The starting design is a nanobody that sits against a helical surface of a DUF403 domain-containing protein from Rhodocyclales, using all three CDR loops and part of its framework.

Target sequence: MTECAVHVVQSGLRHFLPACLFADRLLGVLRLVQCHRALCAGWSHTDVGHPCARDGVVSGLDEALASCRAASPARSDGAFVDEIEAGWQALLATRGQLSAEMAFLRHSRLIEQILGRIGLLAEQWPGLDREQDRLVSDYARQLPALAECLGQIRGMCCGVAAQGGCTAFKRTRLLFLCSSAQALLVTAYQCYRGIAPPVEALVARTATESLVHIVRAGFLRERVDYPVAAFYKTATESIDTVFAWIERIGADLKDSVGVNQE

Starting nanobody: QVQLQESGGGLVQPGGSLRLSCAASGFTFGSAIMSWVRQAPGEGREWVSSILPSGITAYYADSVKGRFTIARDNVKNTLYLLMDSLKSDDTAVYYCARLYSGSRRTSWGQGTQVTVSS

The predicted pose of the binder on its target:
Amino acid sequence: MTECAVHVVQSGLRHFLPACLFADRLLGVLRLVQCHRALCAGWSHTDVGHPCARDGVVSGLDEALASCRAASPARSDGAFVDEIEAGWQALLATRGQLSAEMAFLRHSRLIEQILGRIGLLAEQWPGLDREQDRLVSDYARQLPALAECLGQIRGMCCGVAAQGGCTAFKRTRLLFLCSSAQALLVTAYQCYRGIAPPVEALVARTATESLVHIVRAGFLRERVDYPVAAFYKTATESIDTVFAWIERIGADLKDSVGVNQE
Amino acid sequence: QVQLQESGGGLVQPGGSLRLSCAASGFTFGSAIMSWVRQAPGEGREWVSSILPSGITAYYADSVKGRFTIARDNVKNTLYLLMDSLKSDDTAVYYCARLYSGSRRTSWGQGTQVTVSS
């Protein structure tokens, strides 16, 4: 009984570490694709879209893809990285000929592929206890989805601000995105019932709630007078707080495995 | 190596003001989310305030909102906490923290004592 339970735990831990490292690298790629999407948006005709900033992100993404490939635990993971790199290179080759809307959609589809793969990696972690399973779900599903939800809000609200108003269609989508962000936040916070959340979680909750409040209070009307650069910066910083939370959970998961082994 | 050194603590009367500073080195300060966290005797750590890399966006715990102001100087790599309308409940050791980012763990300073006493 006891030896069998220990063997199962140790087996699950050996599967976890390689998958967790690869997921960390995919999250790095995800973050950079989201950044490039924003820098290429039609509303980013200010210093935000400056060619030097975009070139830096392109270089960073090339390095992140190489790091992903080096960390691939299986051939199917390496094949996935090749697929993402091919999609990324195709996007770079055609972005100058795409409408702003199509460029945004193409980036978002690449992001969806990456999110889907990160979620699949979480299924490779059998044998973790119930508390670790909740943290894994937040790390691989809830919080990456929240970061992308905020990224979609950023893109749409910056477009609304640039045009000076919100259409009925965009209002409906923003309400959906705001509700989705709030639901993901509530679900991700459930792992802290009965314990103090880390500062990263407190900051990310506050940032998300503040951003949603700004959207509901100021972006759902026919006339919108809000500086594009100011909203872009606030939304981007909010997304950064979610990534700090993701990275903290990832480190906590690795520590819980390493401490138990020795 | 990350180093965070707090200063500016001391004894102050209720209703008084105090300014804390945190000198930072060993990392790119201007790209980090920085925070103040406090710990009263016999209590757990309590988040006070955080400021995002640009220095424009800041967040506060409800217990300090309207009384405390967090600021940063990205040229001098220094974090500040301006505390106004201090209460006895604000008595604690105040820690400067760089939040977890880019696989770098949360880093803490040594703390500075703030005592609010009549």

The binder's Trp47, Ser50 and Leu99 cover a hydrophobic patch formed by the target's Val199, Leu202 and Val203. CDR1 and CDR2 gather around target Glu237 and Thr241, while CDR3 meets a charged region that includes Glu200, Glu247, Arg248 and Asp255. Numbering is sequential along each chain, with no antibody scheme, so any residue above 118 belongs to the target. All structures and binding effects here are computed predictions, not experimental findings.

## Round 1: Y100E

What does Y100E do to binding? It is predicted to impair it, so the starting design remains the reference, the best design so far.

In CDR3, Tyr100 lies against target Glu200, Glu247, Arg248 and Ala251, and its backbone hydrogen-bonds to Glu200. The glutamate variant cannot be placed reliably. A negative charge between two target glutamates is a likely cause.

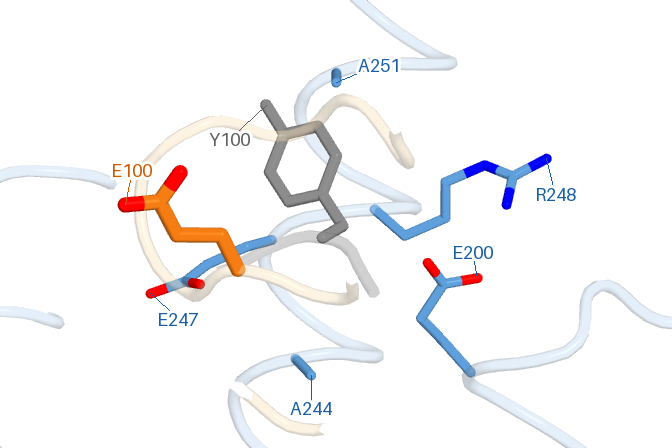
Y100E laid onto the earlier design's pose, with the old side chain gray, the new one orange, and target residues including Glu200, Glu247 and Arg248 blue. Each close-up shows one of several predicted models, with close polar atoms joined by dashes; the discussion ignores those that don't recur across predictions.

## Round 2: I56T

Is I56T favourable or unfavourable for binding? It is predicted to be favourable, and the variant becomes the reference.

Both isoleucine and threonine at this CDR2 position only graze target Lys233, so the contacts do not explain the gain. A smaller, polar side chain may simply suit the rim of the interface.

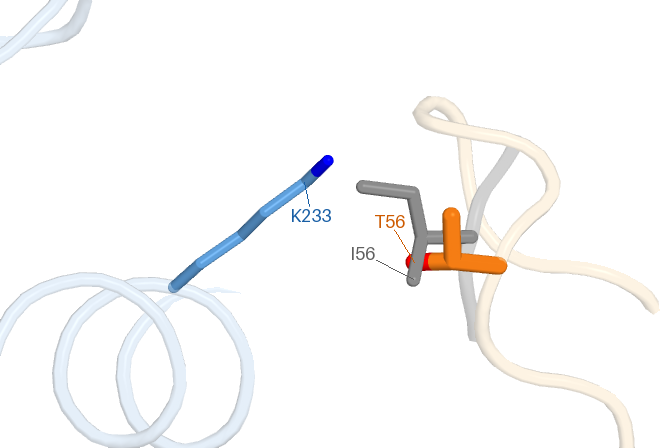
I56T beside target Lys233.

## Round 3: Y100A

Is there any binding benefit from Y100A? Yes, there is a predicted benefit, and the substitution is carried forward.

Alanine keeps the backbone hydrogen bond to target Glu200 and still rests against Glu200 and Arg248, giving up the tyrosine's contacts with Glu247 and Ala251. The ring appears dispensable. A small, neutral residue may let the backbone settle here without the repulsion that glutamate would bring.

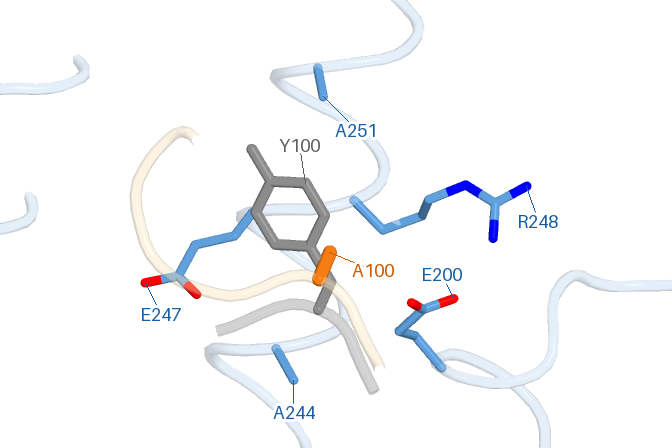
Y100A with target Glu200, Glu247, Arg248 and Ala251.

## Round 4: L52F

Would the L52F variant outcompete the reference for the target? No, it is predicted to lose, and leucine stays.

In the reference, Leu52 of CDR2 touches target Glu237. Phenylalanine reaches Thr241 as well, and binder Thr57 gains contact with Glu237, but binder Ile33 loses its hold on Thr241. The rigid ring may be crowding out a useful neighbour.

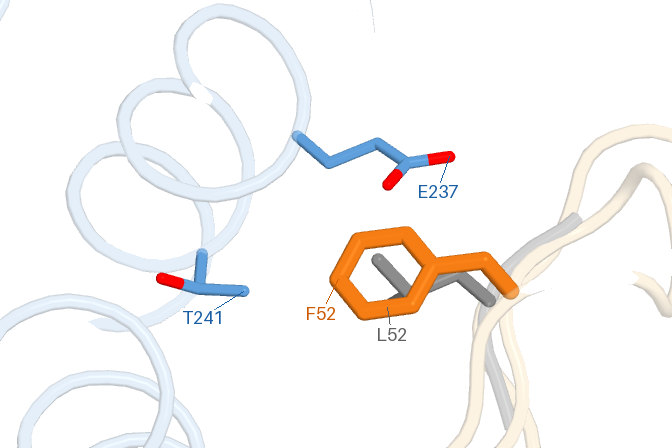
L52F with target Glu237 and Thr241.

## Round 5: I33P

How does I33P affect binding? It severely impairs predicted binding and is dropped.

Ile33 in CDR1 rests on target Thr241, whereas the proline variant has no dependable placement. Proline offers less reach and constrains the backbone, and either change could disturb this contact.

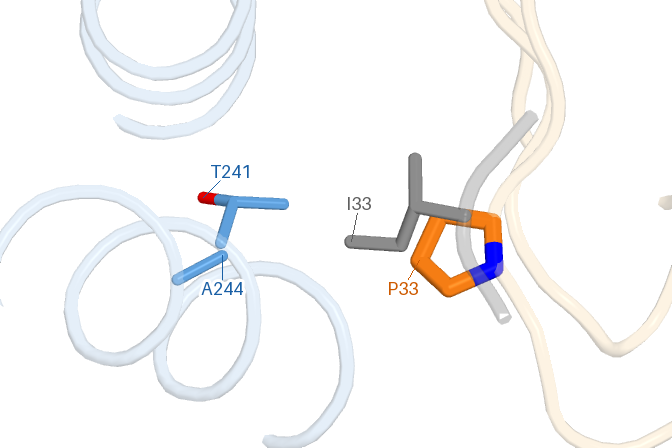
I33P with target Thr241 and Ala244.

## Round 6: G102R

Does G102R help or hinder binding? It is predicted to help, and it joins I56T and Y100A in the reference.

The backbone of Gly102 in CDR3 hydrogen-bonds to target Glu247. Arginine loses that bond and sits near another positive residue, target Arg25. Both changes would ordinarily count against it, so the contacts leave the improvement unexplained.

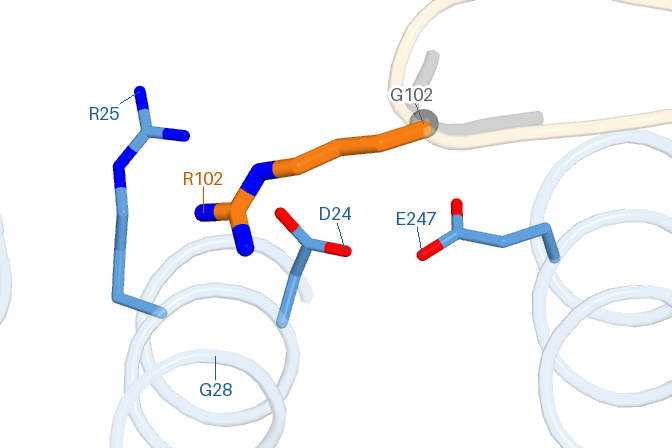
G102R with target Asp24, Arg25, Gly28 and Glu247.

## Round 7: I33V

Does I33V bring any binding benefit? None. It is a large predicted liability and is not kept.

Valine preserves isoleucine's branching and hydrophobic character and is only one carbon smaller, yet no convincing bound arrangement emerges. This suggests that the contact with target Thr241 depends on the full shape of Ile33.

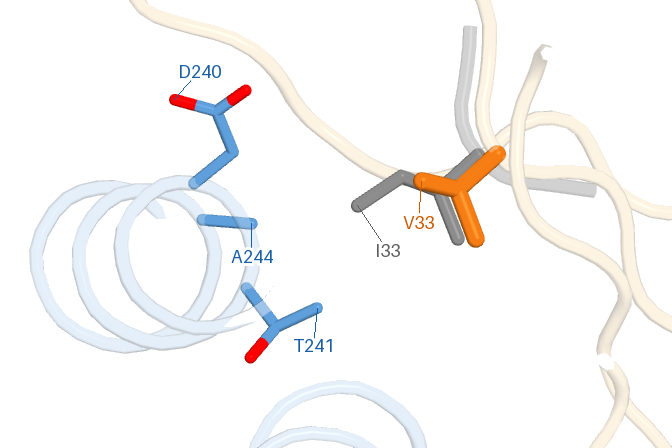
I33V with target Asp240, Thr241 and Ala244.

## Round 8: I33N

Would I33N beat the reference in a contest for the target? No, it is expected to lose by a wide margin, and the reference stands.

Asparagine is close to isoleucine in size but puts a polar amide where hydrocarbon meets target Thr241. The binder's position becomes uncertain, plausibly because this spot needs nonpolar packing.

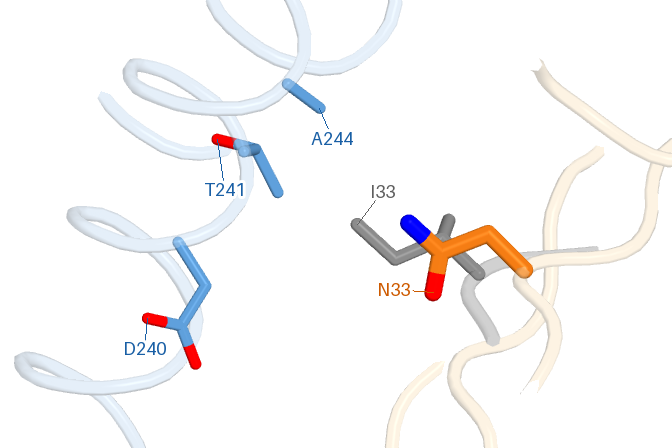
I33N with target Asp240, Thr241 and Ala244.

## Round 9: Y59W

What is the effect of Y59W on binding? It greatly weakens modelled binding, so tyrosine is retained.

Tyr59 in CDR2 lies on target Thr206 and Ala207. With tryptophan, the complex cannot be modelled with confidence. The larger double ring may not fit against this stretch of helix, even though it is also aromatic.

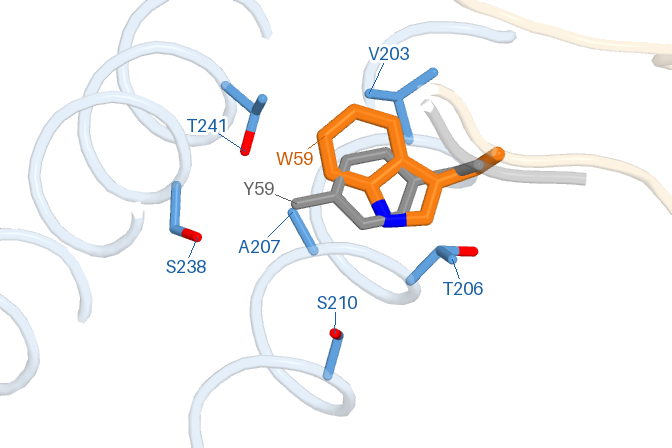
Y59W with target residues including Val203, Thr206 and Ala207.

## Round 10: T106H

Is T106H good or bad for binding? It is predicted to be strongly unfavourable and is set aside.

Thr106 in CDR3 hydrogen-bonds to target Glu200 and Arg248 in the reference. The histidine variant finds no well-defined seat. Histidine can form hydrogen bonds too, but its ring probably cannot reproduce the geometry of threonine's compact hydroxyl.

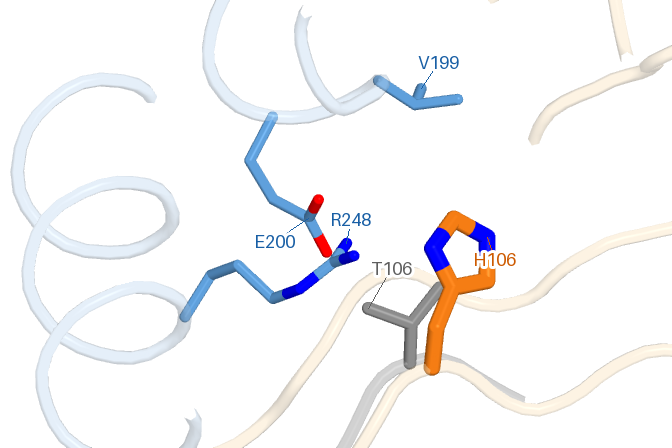
T106H with target Val199, Glu200 and Arg248.

## Round 11: S101R

Does binding gain anything from S101R? No, the predicted cost is large, and serine stays.

Ser101 in CDR3 only brushes target Glu247, while arginine comes close to the like charge of target Arg31. Binder Ala100 loses the contact it makes with Glu247 in the current reference, although binder Arg102 gains a backbone hydrogen bond to that residue. Repulsion and a shifted loop may together account for the loss.

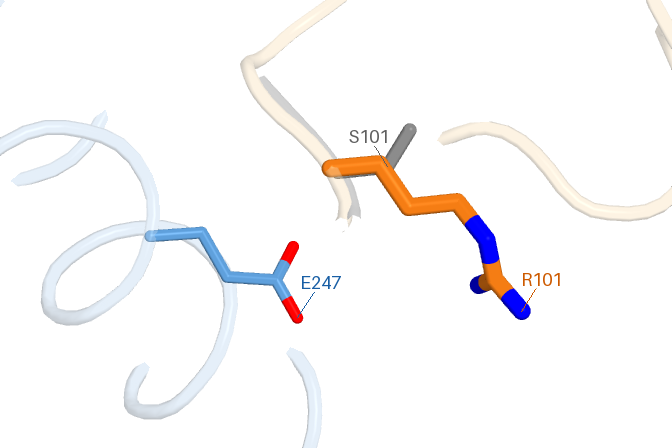
S101R beside target Glu247.

## Round 12: L52R

Could the L52R variant displace the reference from the target? No, it is predicted to fall far behind and is discarded.

Leu52 now packs against both target Glu237 and Thr241. Arginine might seem a natural partner for the glutamate, but the variant yields no trustworthy pose. The site seems to call for nonpolar packing, which a bulky, charged tip would disrupt.

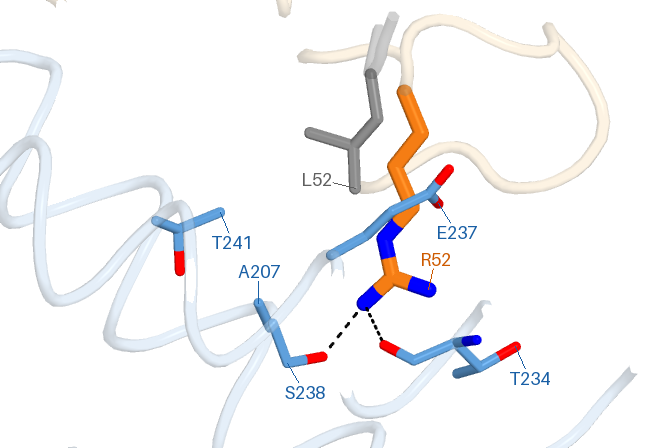
L52R with target residues including Glu237, Ser238 and Thr241.

## Round 13: L99T

What happens to binding with L99T? It drops sharply in the prediction, and the reference is unchanged.

Leu99 in CDR3 spans target Val199, Glu200 and Val203. Threonine keeps the first two but no longer reaches Val203. Binder Ser50 also loses Val203, while binder Tyr59 picks it up. The shorter, polar side chain probably leaves the hydrophobic patch poorly covered.

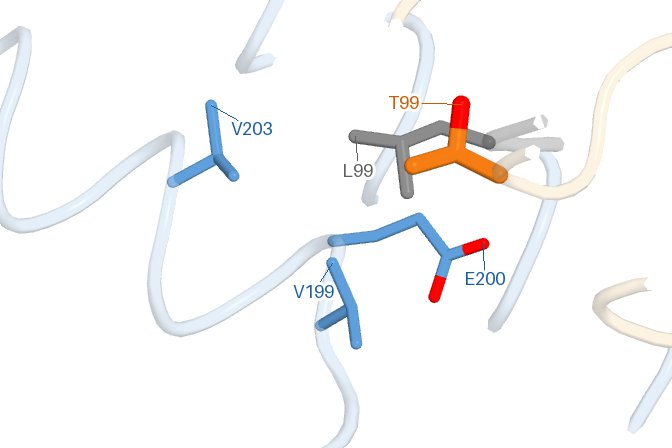
L99T with target Val199, Glu200 and Val203.

## Round 14: L52M

Does L52M work for or against binding? It is predicted to be strongly favourable and enters the reference.

Methionine touches the same target residues as leucine, Glu237 and Thr241, and the binder's framework Val37 gains contact with target Val199. A flexible, unbranched and uncharged chain may fit where phenylalanine and arginine do not, letting the whole nanobody sit more snugly.

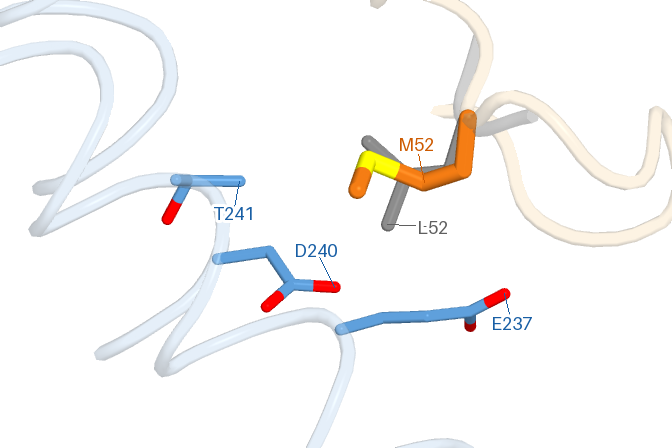
L52M with target Glu237, Asp240 and Thr241.

## Round 15: I33Y

Is there a binding advantage in I33Y? None. It carries a heavy predicted penalty, and isoleucine remains.

With a large aromatic ring replacing the isoleucine on target Thr241, the binder has no reliable docking position. Smaller, polar and larger replacements all fare poorly, which points to a close steric match for isoleucine.

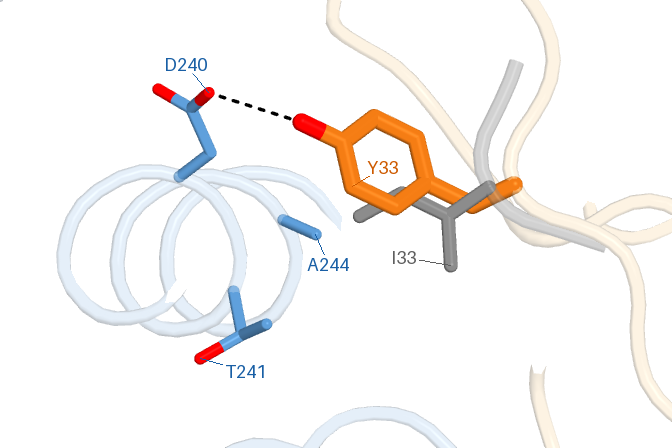
I33Y with target Asp240, Thr241 and Ala244.

## Round 16: Y59I

Would the Y59I variant win the target from the reference? No, it is expected to lose heavily and is not adopted.

Tyrosine covers target Thr206 and Ala207, whereas isoleucine touches Val203 and Thr206 and leaves Ala207. Taken with Y59W, this suggests that the site suits tyrosine's size and flat shape, and that hydrophobicity alone is not enough.

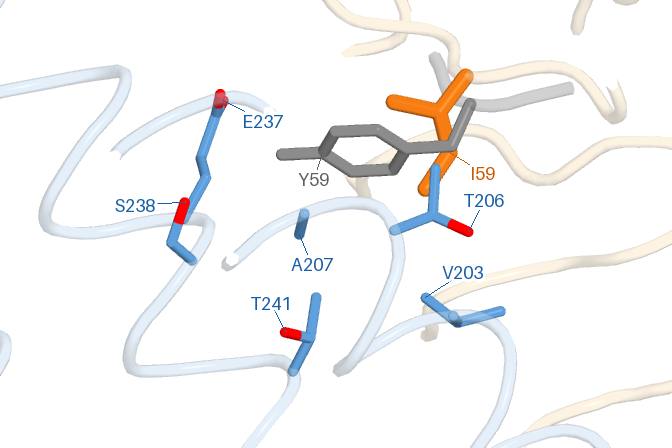
Y59I with target residues including Val203, Thr206 and Ala207.

## The resulting design

The best design carries L52M/I56T/Y100A/G102R. It is predicted to bind far better than the start, with a confidently modelled interface.

Final sequence: QVQLQESGGGLVQPGGSLRLSCAASGFTFGSAIMSWVRQAPGEGREWVSSIMPSGTTAYYADSVKGRFTIARDNVKNTLYLLMDSLKSDDTAVYYCARLASRSRRTSWGQGTQVTVSS

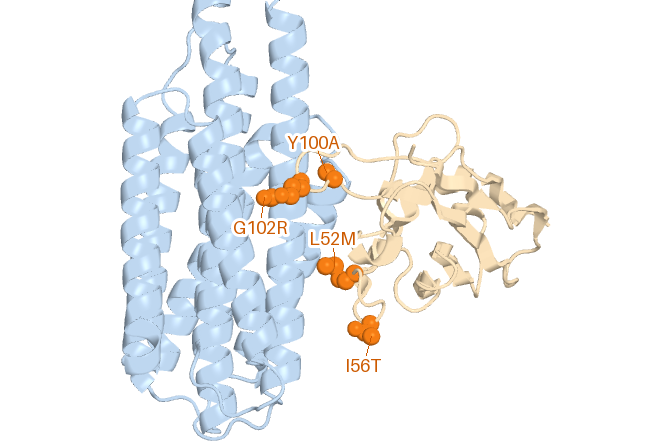
The whole final complex, with the target pale blue, the binder pale orange and the side chains of L52M/I56T/Y100A/G102R as orange spheres.

What does this target want from a binder? The predictions favour hydrophobic cover over its Val199, Leu202 and Val203 patch, supplied by binder Leu99 and framework Val37, Trp47 and Trp108. Nearby they favour particular shapes: Ile33 on target Thr241, flexible Met52 across Glu237 and Thr241, and Tyr59 on Thr206 and Ala207.

Around this core, they favour small polar side chains. In the final model, binder Ser54, Thr56 and Thr57 form hydrogen bonds with target Lys233 or Glu237, and Thr106 bonds to Glu200 and Arg248. A small, neutral Ala100 keeps its backbone bond to Glu200, and Arg105 forms a salt bridge with Asp255. Arginine is also preferred at binder position 102, though no contact explains why.

On the binder, the predictions argue against replacing Ile33 or Tyr59, shortening Leu99 to a polar residue, putting a ring or positive charge at 52, or introducing glutamate at 100, arginine at 101 or histidine at 106.